The target is a HIT domain-containing protein from Micromonosporaceae.

Target sequence: MEWTTWPDDWADKKSGRDCVLCTFVREEDPAWGLRIYTGQVANGYLSVRGQIPGYCWVIWRDGHVCEPTEVAPADAQRFFEDLMAVGRAVEGLLAPAKMNYSVLGNSVPHLHGHVVPRPHRDPAPGGPIPWAHLDDGRQPVAEVERMAARLRSCFPAREP

Starting minibinder sequence: MIDLEEIFFDVLEILEKFPDPEKNPEKYELAFKIMEKLIEEARKRKDKKAYNMVKNTYDWRLEKLR

Predicted starting complex, target first:
């Protein structure tokens, strides 16, 4: 096994130049995810990709930061509160065998968390889920829309 | 008593079949009006789950039309 380097454009990605998650939180293209939660400092999105129903992203909303340690401690706490709010909704709705929470950013360094409900019948029990199960393919539109509506029911709506 | 969630998912199914609001403005107008009635009824029933489900979806879809 050989060790290698980060991509040549890694510094640009960390700086936020042409950041796909900065673009996504602004444009919210439904081909990738549906917003189910508008939090204190982050938005929660239900992924339309992959093979695991209920897989969500929690994406830092206001500008480009890469690490939870780059913001004021109170905002870092709010980010993890937003992550847990999405996690509680997913856990309550799906009753999975286990919840997984990850803050990584190795492809897109913009601060975000993965919320993965591991089902009772799971493709890789006892280990981390292979990324292909989170990224490959598209879930049926009707199932994703129904899941998004059910997740949204877990969050207080704005009063008129 | 009418099942608000069942009606709401029927409305979502219509919107899925007609994904372009510019091609089907009358279906979208009707869908939003039905969701408004569901929101009002959920509030009257104090059905917090149905209220949150329909209102959050309504607001998100309205935002996407702008």
């Amino acid at each position: 096994m050989e060790w290698t380097t980060w991509p040549d454009d890694w510094a640009d990605k960390k700086s936020g130049r042409d950041c796909v998650l900065c673009t996504f939180v602004r444009e919210e293209d439904p081909a990738w995810g549906l917003r189910i939660y508008t939090g204190q400092v982050a938005n929660g999105y239900l992924s339309v990709r992959g093979q695991i129903p209920g897989y969500c992203w929690v994406i830092w909303r206001d500008g480009h930061v890469c690490e939870p340690t780059e913001v004021a401690p109170a905002d870092a706490q709010r980010f993890f509160e937003d992550l847990m709010a999405v996690g509680r909704a997913v856990e309550g709705l799906l009753a999975p065998a286990k919840m997984n929470y990850s803050v990584l950013g190795n492809s897109v360094p913009h601060l975000h968390g993965h919320v993965v409900p591991r089902p009772h019948r799971d493709p890789a029990p006892g280990g981390p889920i292979p990324w292909a199960h989170l990224d490959d393919g598209r879930q049926p539109v009707a199932e994703v829309e129904r899941m998004a509506a059910r997740l949204r029911s877990c969050f207080p709506a704005r009063e008129p | 008593m009418i099942d608000l969630e069942e009606i709401f998912f029927d409305v979502l199914e219509i919107l899925e079949k007609f994904p372009d609001p510019e091609k089907n403005p009358e279906k979208y107008e009707l869908a939003f009006k039905i969701m408004e009635k569901l929101i009002e009824e959920a509030r009257k029933r104090k059905d917090k789950k149905a209220y949150n489900m329909v209102k959050n979806t309504y607001d998100w879809r309205l935002e996407k039309l702008r």

All structures here were generated by a model, and the effects on binding were predicted from them rather than measured.

The first mutant carried N56I, which appeared highly unfavorable to predicted binding when placed in the starting design, the initial template. Asn56, in the binder's third helix, had hydrogen-bonded to the backbone of target Arg152 and Phe155 while resting against Arg152 and Ala157. With isoleucine, no reliable bound arrangement emerged. Its branched hydrocarbon side chain cannot form hydrogen bonds, which probably deprived the helix of an anchor.

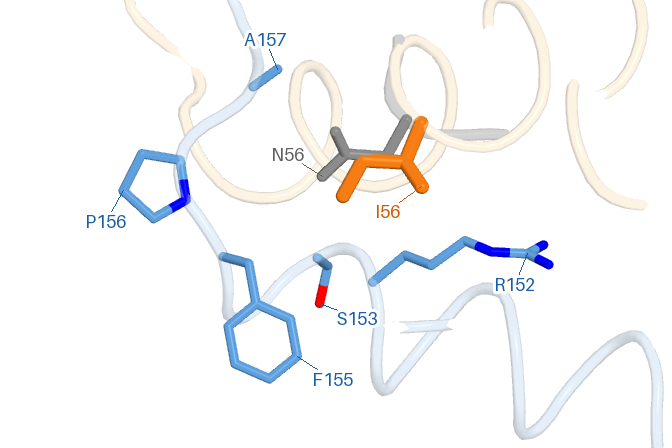
N56I overlaid on the template's pose, with the old side chain in gray, the new in orange, and target residues including Arg152, Phe155 and Ala157 in blue. Here and below, any dashes link polar atoms that lie close in one sampled model; a bond that most other predictions lack is treated as absent in the text.

For K55W, the prediction was greatly weakened binding relative to the template. Lys55 of the binder's third helix had lain against target Ala157 and hydrogen-bonded to the Arg158 backbone. Tryptophan kept these interactions and spread over target Arg158, Glu159 and Pro160, while binder Tyr51, Asn56 and Asp59 gained polar contacts with the same loop. However, binder Phe8 and Asn56 lost their packing against target Ala149 and Ala157, respectively. The extra loop contacts may have come at the expense of a more valuable fit elsewhere.

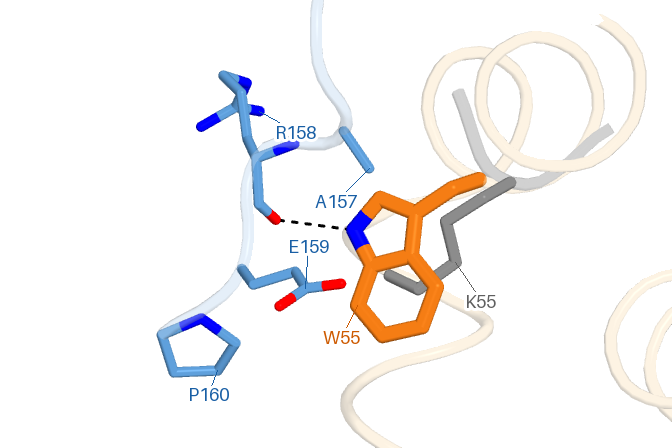
K55W beside target Ala157, Arg158, Glu159 and Pro160.

Predicted binding after E63D was on par with that of the template, which was retained. Glu63, late in the binder's third helix, had formed a salt bridge with target Arg35 but also lay near the like charge of target Glu28. The shorter aspartate kept the bridge and avoided that close approach, and binder Lys64 gained a hydrogen bond to the Glu28 backbone. The repulsion had apparently cost little.

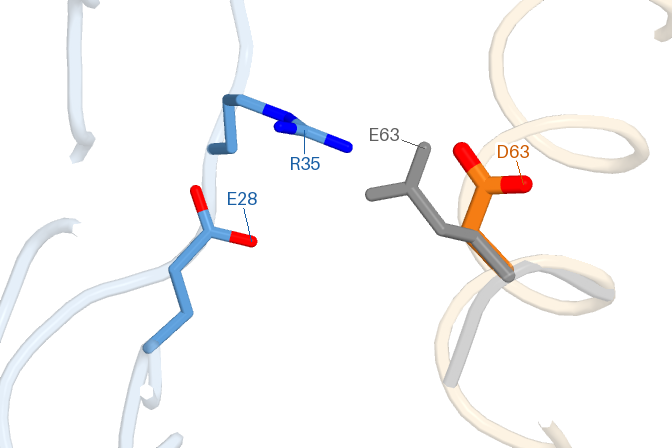
E63D with target Glu28 and Arg35.

The modelled interaction between the target and the M53F mutant suffered severely. Met53, on the binder's third helix, had fitted against Ala149 and Ser153 of a target helix, whereas the mutant could not be placed with confidence. Such small target residues allow helices to approach closely, and a rigid ring may not have fitted where flexible methionine did.

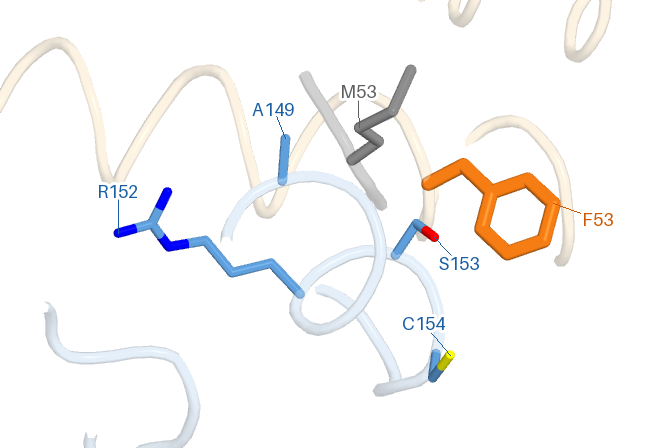
M53F with target Ala149, Arg152, Ser153 and Cys154.

Swapped into the template, W60Y boosted predicted binding and was carried forward. Trp60 of the binder's third helix had contacted target Leu34, Arg35 and Arg152. Tyrosine gave up Leu34 but stayed against the arginines, whose flat, charged groups pair well with aromatic rings. The smaller, more polar ring may have suited this site better, although no new contact accounted for the gain.

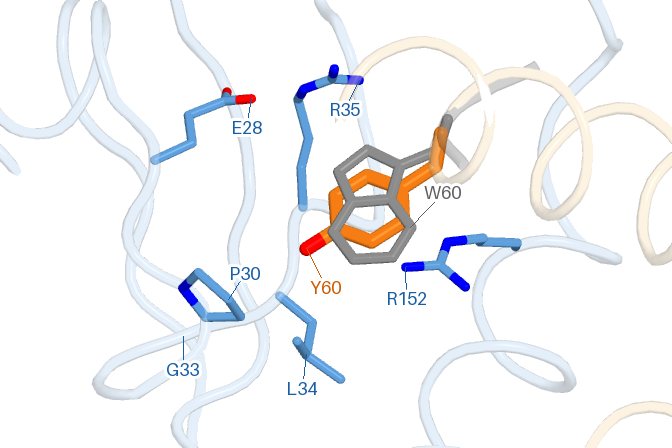
W60Y among target residues including Leu34, Arg35 and Arg152.

In the new template, R61Y seemed strongly unfavorable to computed binding. Arg61, on the binder's third helix, had formed a salt bridge with target Glu145, and tyrosine replaced this with a hydrogen bond. Binder Asn52 also lost its packing against target Phe155, and binder Lys55 its bond to the target's Arg158 backbone. A neutral donor was probably a poor replacement for a positive charge opposite the glutamate.

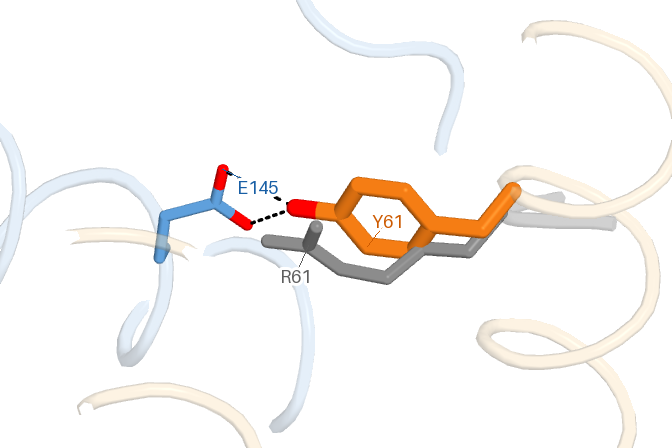
R61Y with target Glu145.

The prediction for N56R was much weaker binding than the template's. The mutant had no dependable placement on the target, so its contacts could not be assessed. Arginine can donate hydrogen bonds, but it was presumably too long to meet the backbone of target Arg152 and Phe155 as binder Asn56 had. Polarity alone did not appear sufficient.

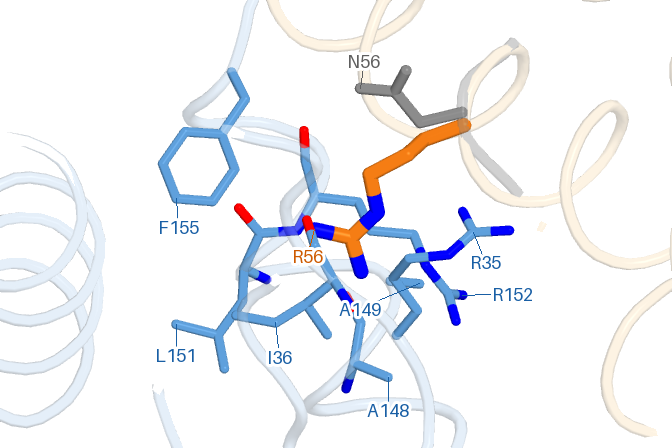
N56R overlaid on the template's pose, with target residues including Arg35, Arg152 and Phe155.

After K64R, binding was expected to be about equal to that of the template, and the substitution was not kept. Lys64, near the end of the binder's third helix, had formed a salt bridge with target Glu28 while lying close to the positive target Arg35. Arginine instead hydrogen-bonded to the Glu28 backbone and leaned on target Pro30, and binder Lys55 lost its bond to target Arg158. Giving up both an attraction and a repulsion may have left the balance unchanged.

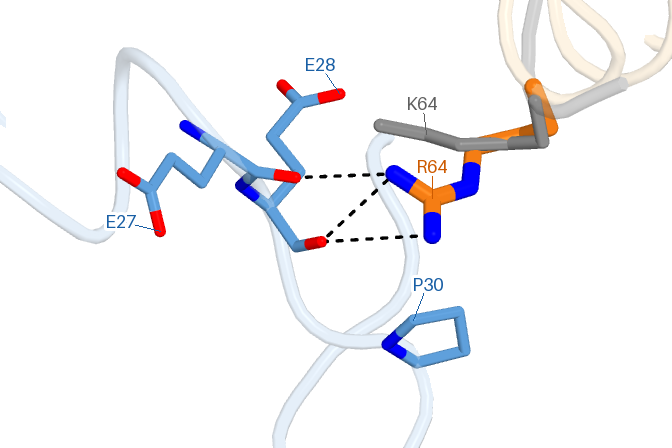
K64R with target Glu27, Glu28 and Pro30.

The predicted interaction of the target with the T57D mutant suffered greatly. Thr57 of the binder's third helix had hydrogen-bonded to target Arg152, and aspartate turned this into a salt bridge. Elsewhere, binder Glu5 lost a salt bridge to target Arg150, and binder Asn52 no longer packed against target Phe155. These losses, perhaps with the cost of stripping water from a carboxylate, may have outweighed the new charge pair.

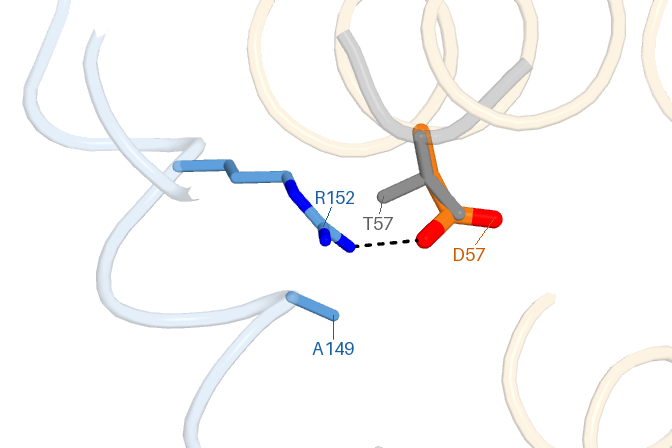
T57D with target Ala149 and Arg152.

Introduced into the template, E16I strengthened modelled binding and was carried forward alongside W60Y. Glu16, in the binder's first helix, had touched target Val141 and Ala142 and hydrogen-bonded to the latter's backbone. Isoleucine settled against target Ala142 and Glu145, and binder Leu12 also came into contact with Glu145. A nonpolar side chain plausibly suited the alanine methyl group and the glutamate's carbon stem, while removing a negative charge from near that acidic residue.

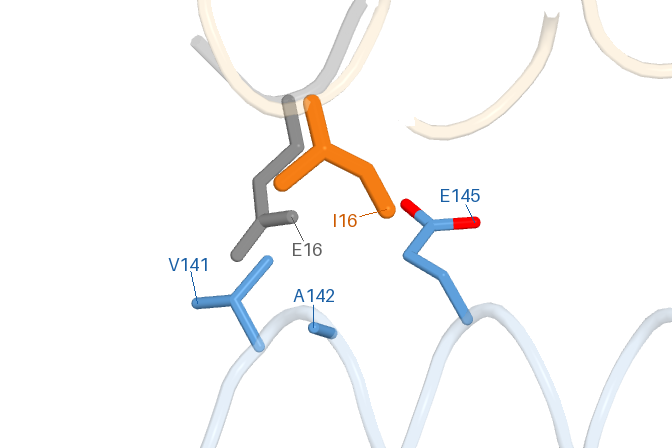
E16I with target Val141, Ala142 and Glu145.

Placed in this doubly substituted template, N56F appeared very unfavorable to predicted binding. The ring lay against target Arg35, Ile36, Tyr37 and Arg152, but the asparagine's hydrogen bonds to the backbone of target Arg152 and Phe155 were gone. Binder Lys55 also lost its bond to target Arg158. Neither the broader packing nor new bonds from binder Lys64 to the backbone of target Glu27 and Glu28 seemed to compensate.

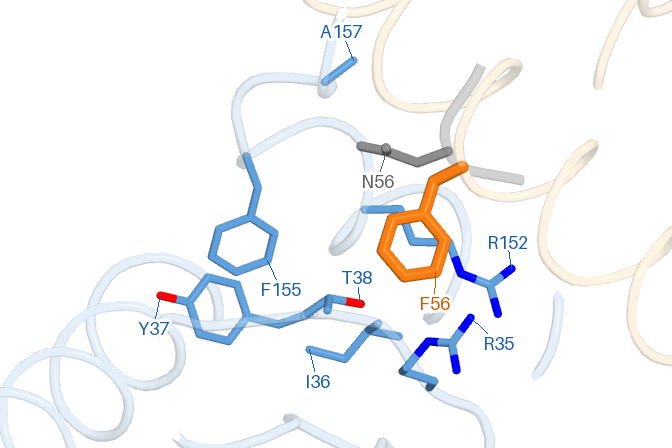
N56F among target residues including Arg35, Ile36, Tyr37 and Arg152.

For E13D, computed binding was essentially unchanged, and the template stayed as it was. Glu13 of the binder's first helix had only grazed target Ala142 and Arg146, whereas aspartate formed a salt bridge with Arg146. Charge pairs at the rim of an interface compete with water, which may explain why this one brought no clear benefit.

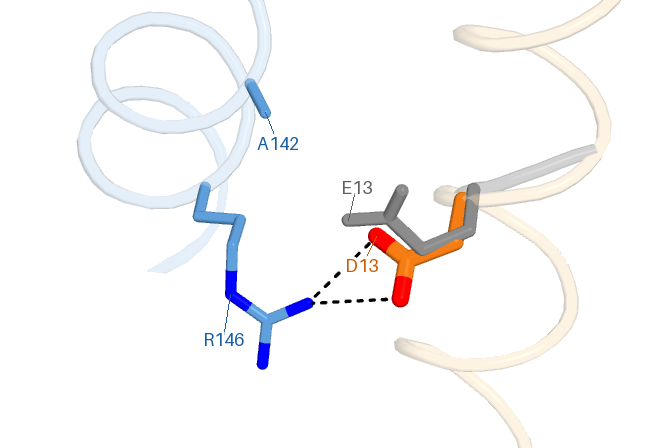
E13D with target Ala142 and Arg146.

Predicted binding after N52W was far worse than that of the template. Asn52, in the binder's third helix, had hydrogen-bonded to the backbone of target Ser153, Phe155 and Ala157 and nestled against Pro156, where the target helix gave way to a loop. No trustworthy complex was obtained with tryptophan. Its bulky ring probably could neither fit this turn nor reproduce the bonds of the small amide.

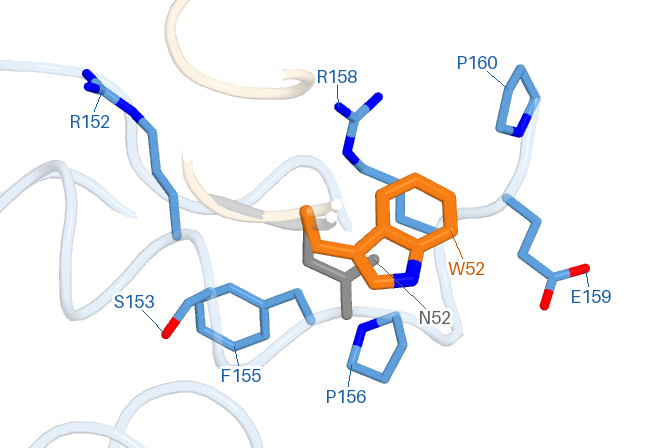
N52W among target residues including Ser153, Phe155 and Pro156.

The modelled interaction between the target and the K48T mutant was practically unaffected, and the substitution was not adopted. At this position early in the binder's third helix, neither lysine nor threonine made lasting contact with the target, consistent with the neutral result.

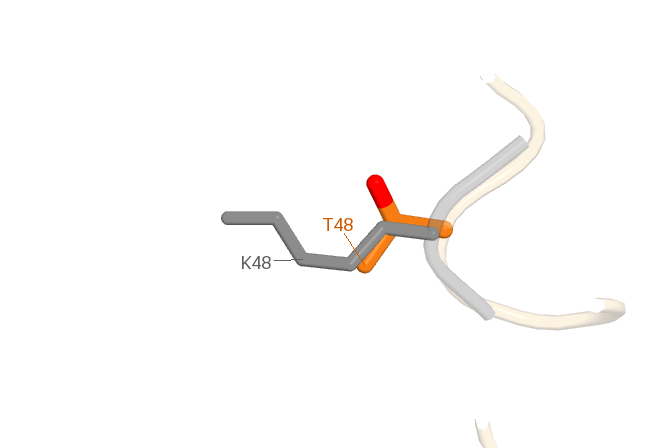
K48T, with no target residue near enough to be drawn.

Swapped into the template, F8W sharply impaired predicted binding. Phe8 of the binder's first helix had rested on target Ala149, and the mutant's position on the target was uncertain. Binder Phe9 and Met53 had converged on the same alanine, so there may have been no room for a larger ring.

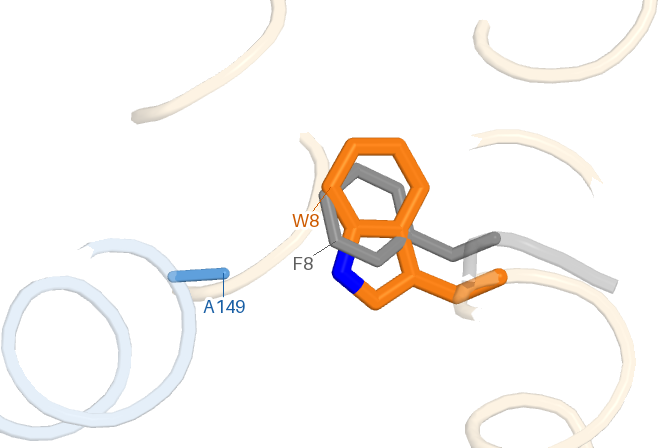
F8W with target Ala149.

N56Y, when placed in the template, seemed highly unfavorable to computed binding. Tyrosine packed against the same target residues as phenylalanine had, with the same changes at binder Lys55 and Lys64, and added hydrogen bonds to target Arg35, Thr38 and the Tyr37 backbone. It nevertheless lacked the asparagine's bonds to the backbone of target Arg152 and Phe155. Together with the other replacements of binder Asn56, this suggested that the site depended on a compact amide with those particular partners.

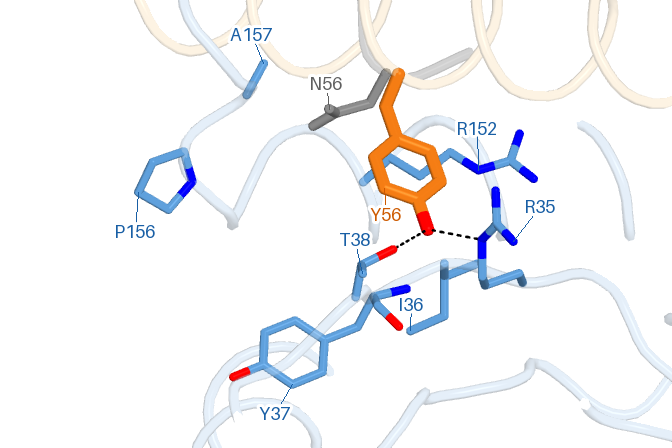
N56Y among target residues including Arg35, Tyr37, Thr38 and Arg152.

The best design overall was E16I+W60Y. Its interface was modelled with confidence, and its predicted binding was far better than that of the starting design.

Final sequence: MIDLEEIFFDVLEILIKFPDPEKNPEKYELAFKIMEKLIEEARKRKDKKAYNMVKNTYDYRLEKLR

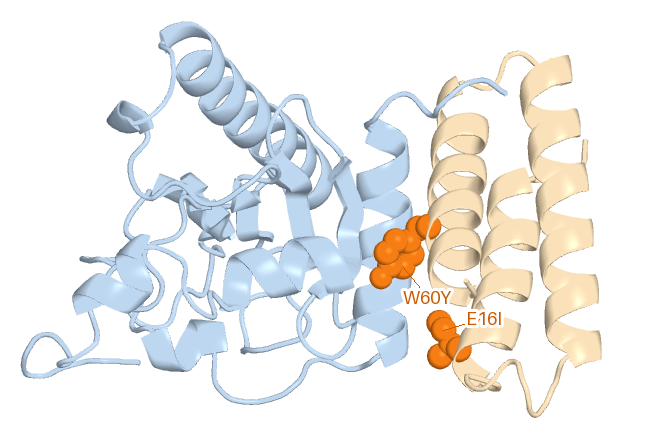
The final complex, with the target in pale blue, the binder in pale orange, and the side chains changed by E16I+W60Y as orange spheres.

Taken together, the predictions favored a binder that fitted closely along the target helix from Ala142 to Ser153 and hydrogen-bonded to the backbone where that helix ran into a loop. Binder Asn52 and Asn56 supplied these bonds and appeared best left as small amides. Around target Ala149, the preferred packing came from binder Phe8, Phe9 and a flexible Met53, although Phe9 was never varied. The binder also fared best with nonpolar Ile16 against target Ala142 and Glu145, positive Arg61 opposite Glu145, and aromatic Tyr60 against target Arg35 and Arg152.

The substitutions tried at binder positions 13, 48, 63 and 64 made little difference. The predictions disfavored bulkier aromatic residues at binder positions 8, 52, 53 and 55, aspartate at 57, neutral tyrosine at 61, and every replacement tried at 56. Added contacts were a poor guide to predicted binding when they displaced the existing backbone hydrogen bonds or close packing.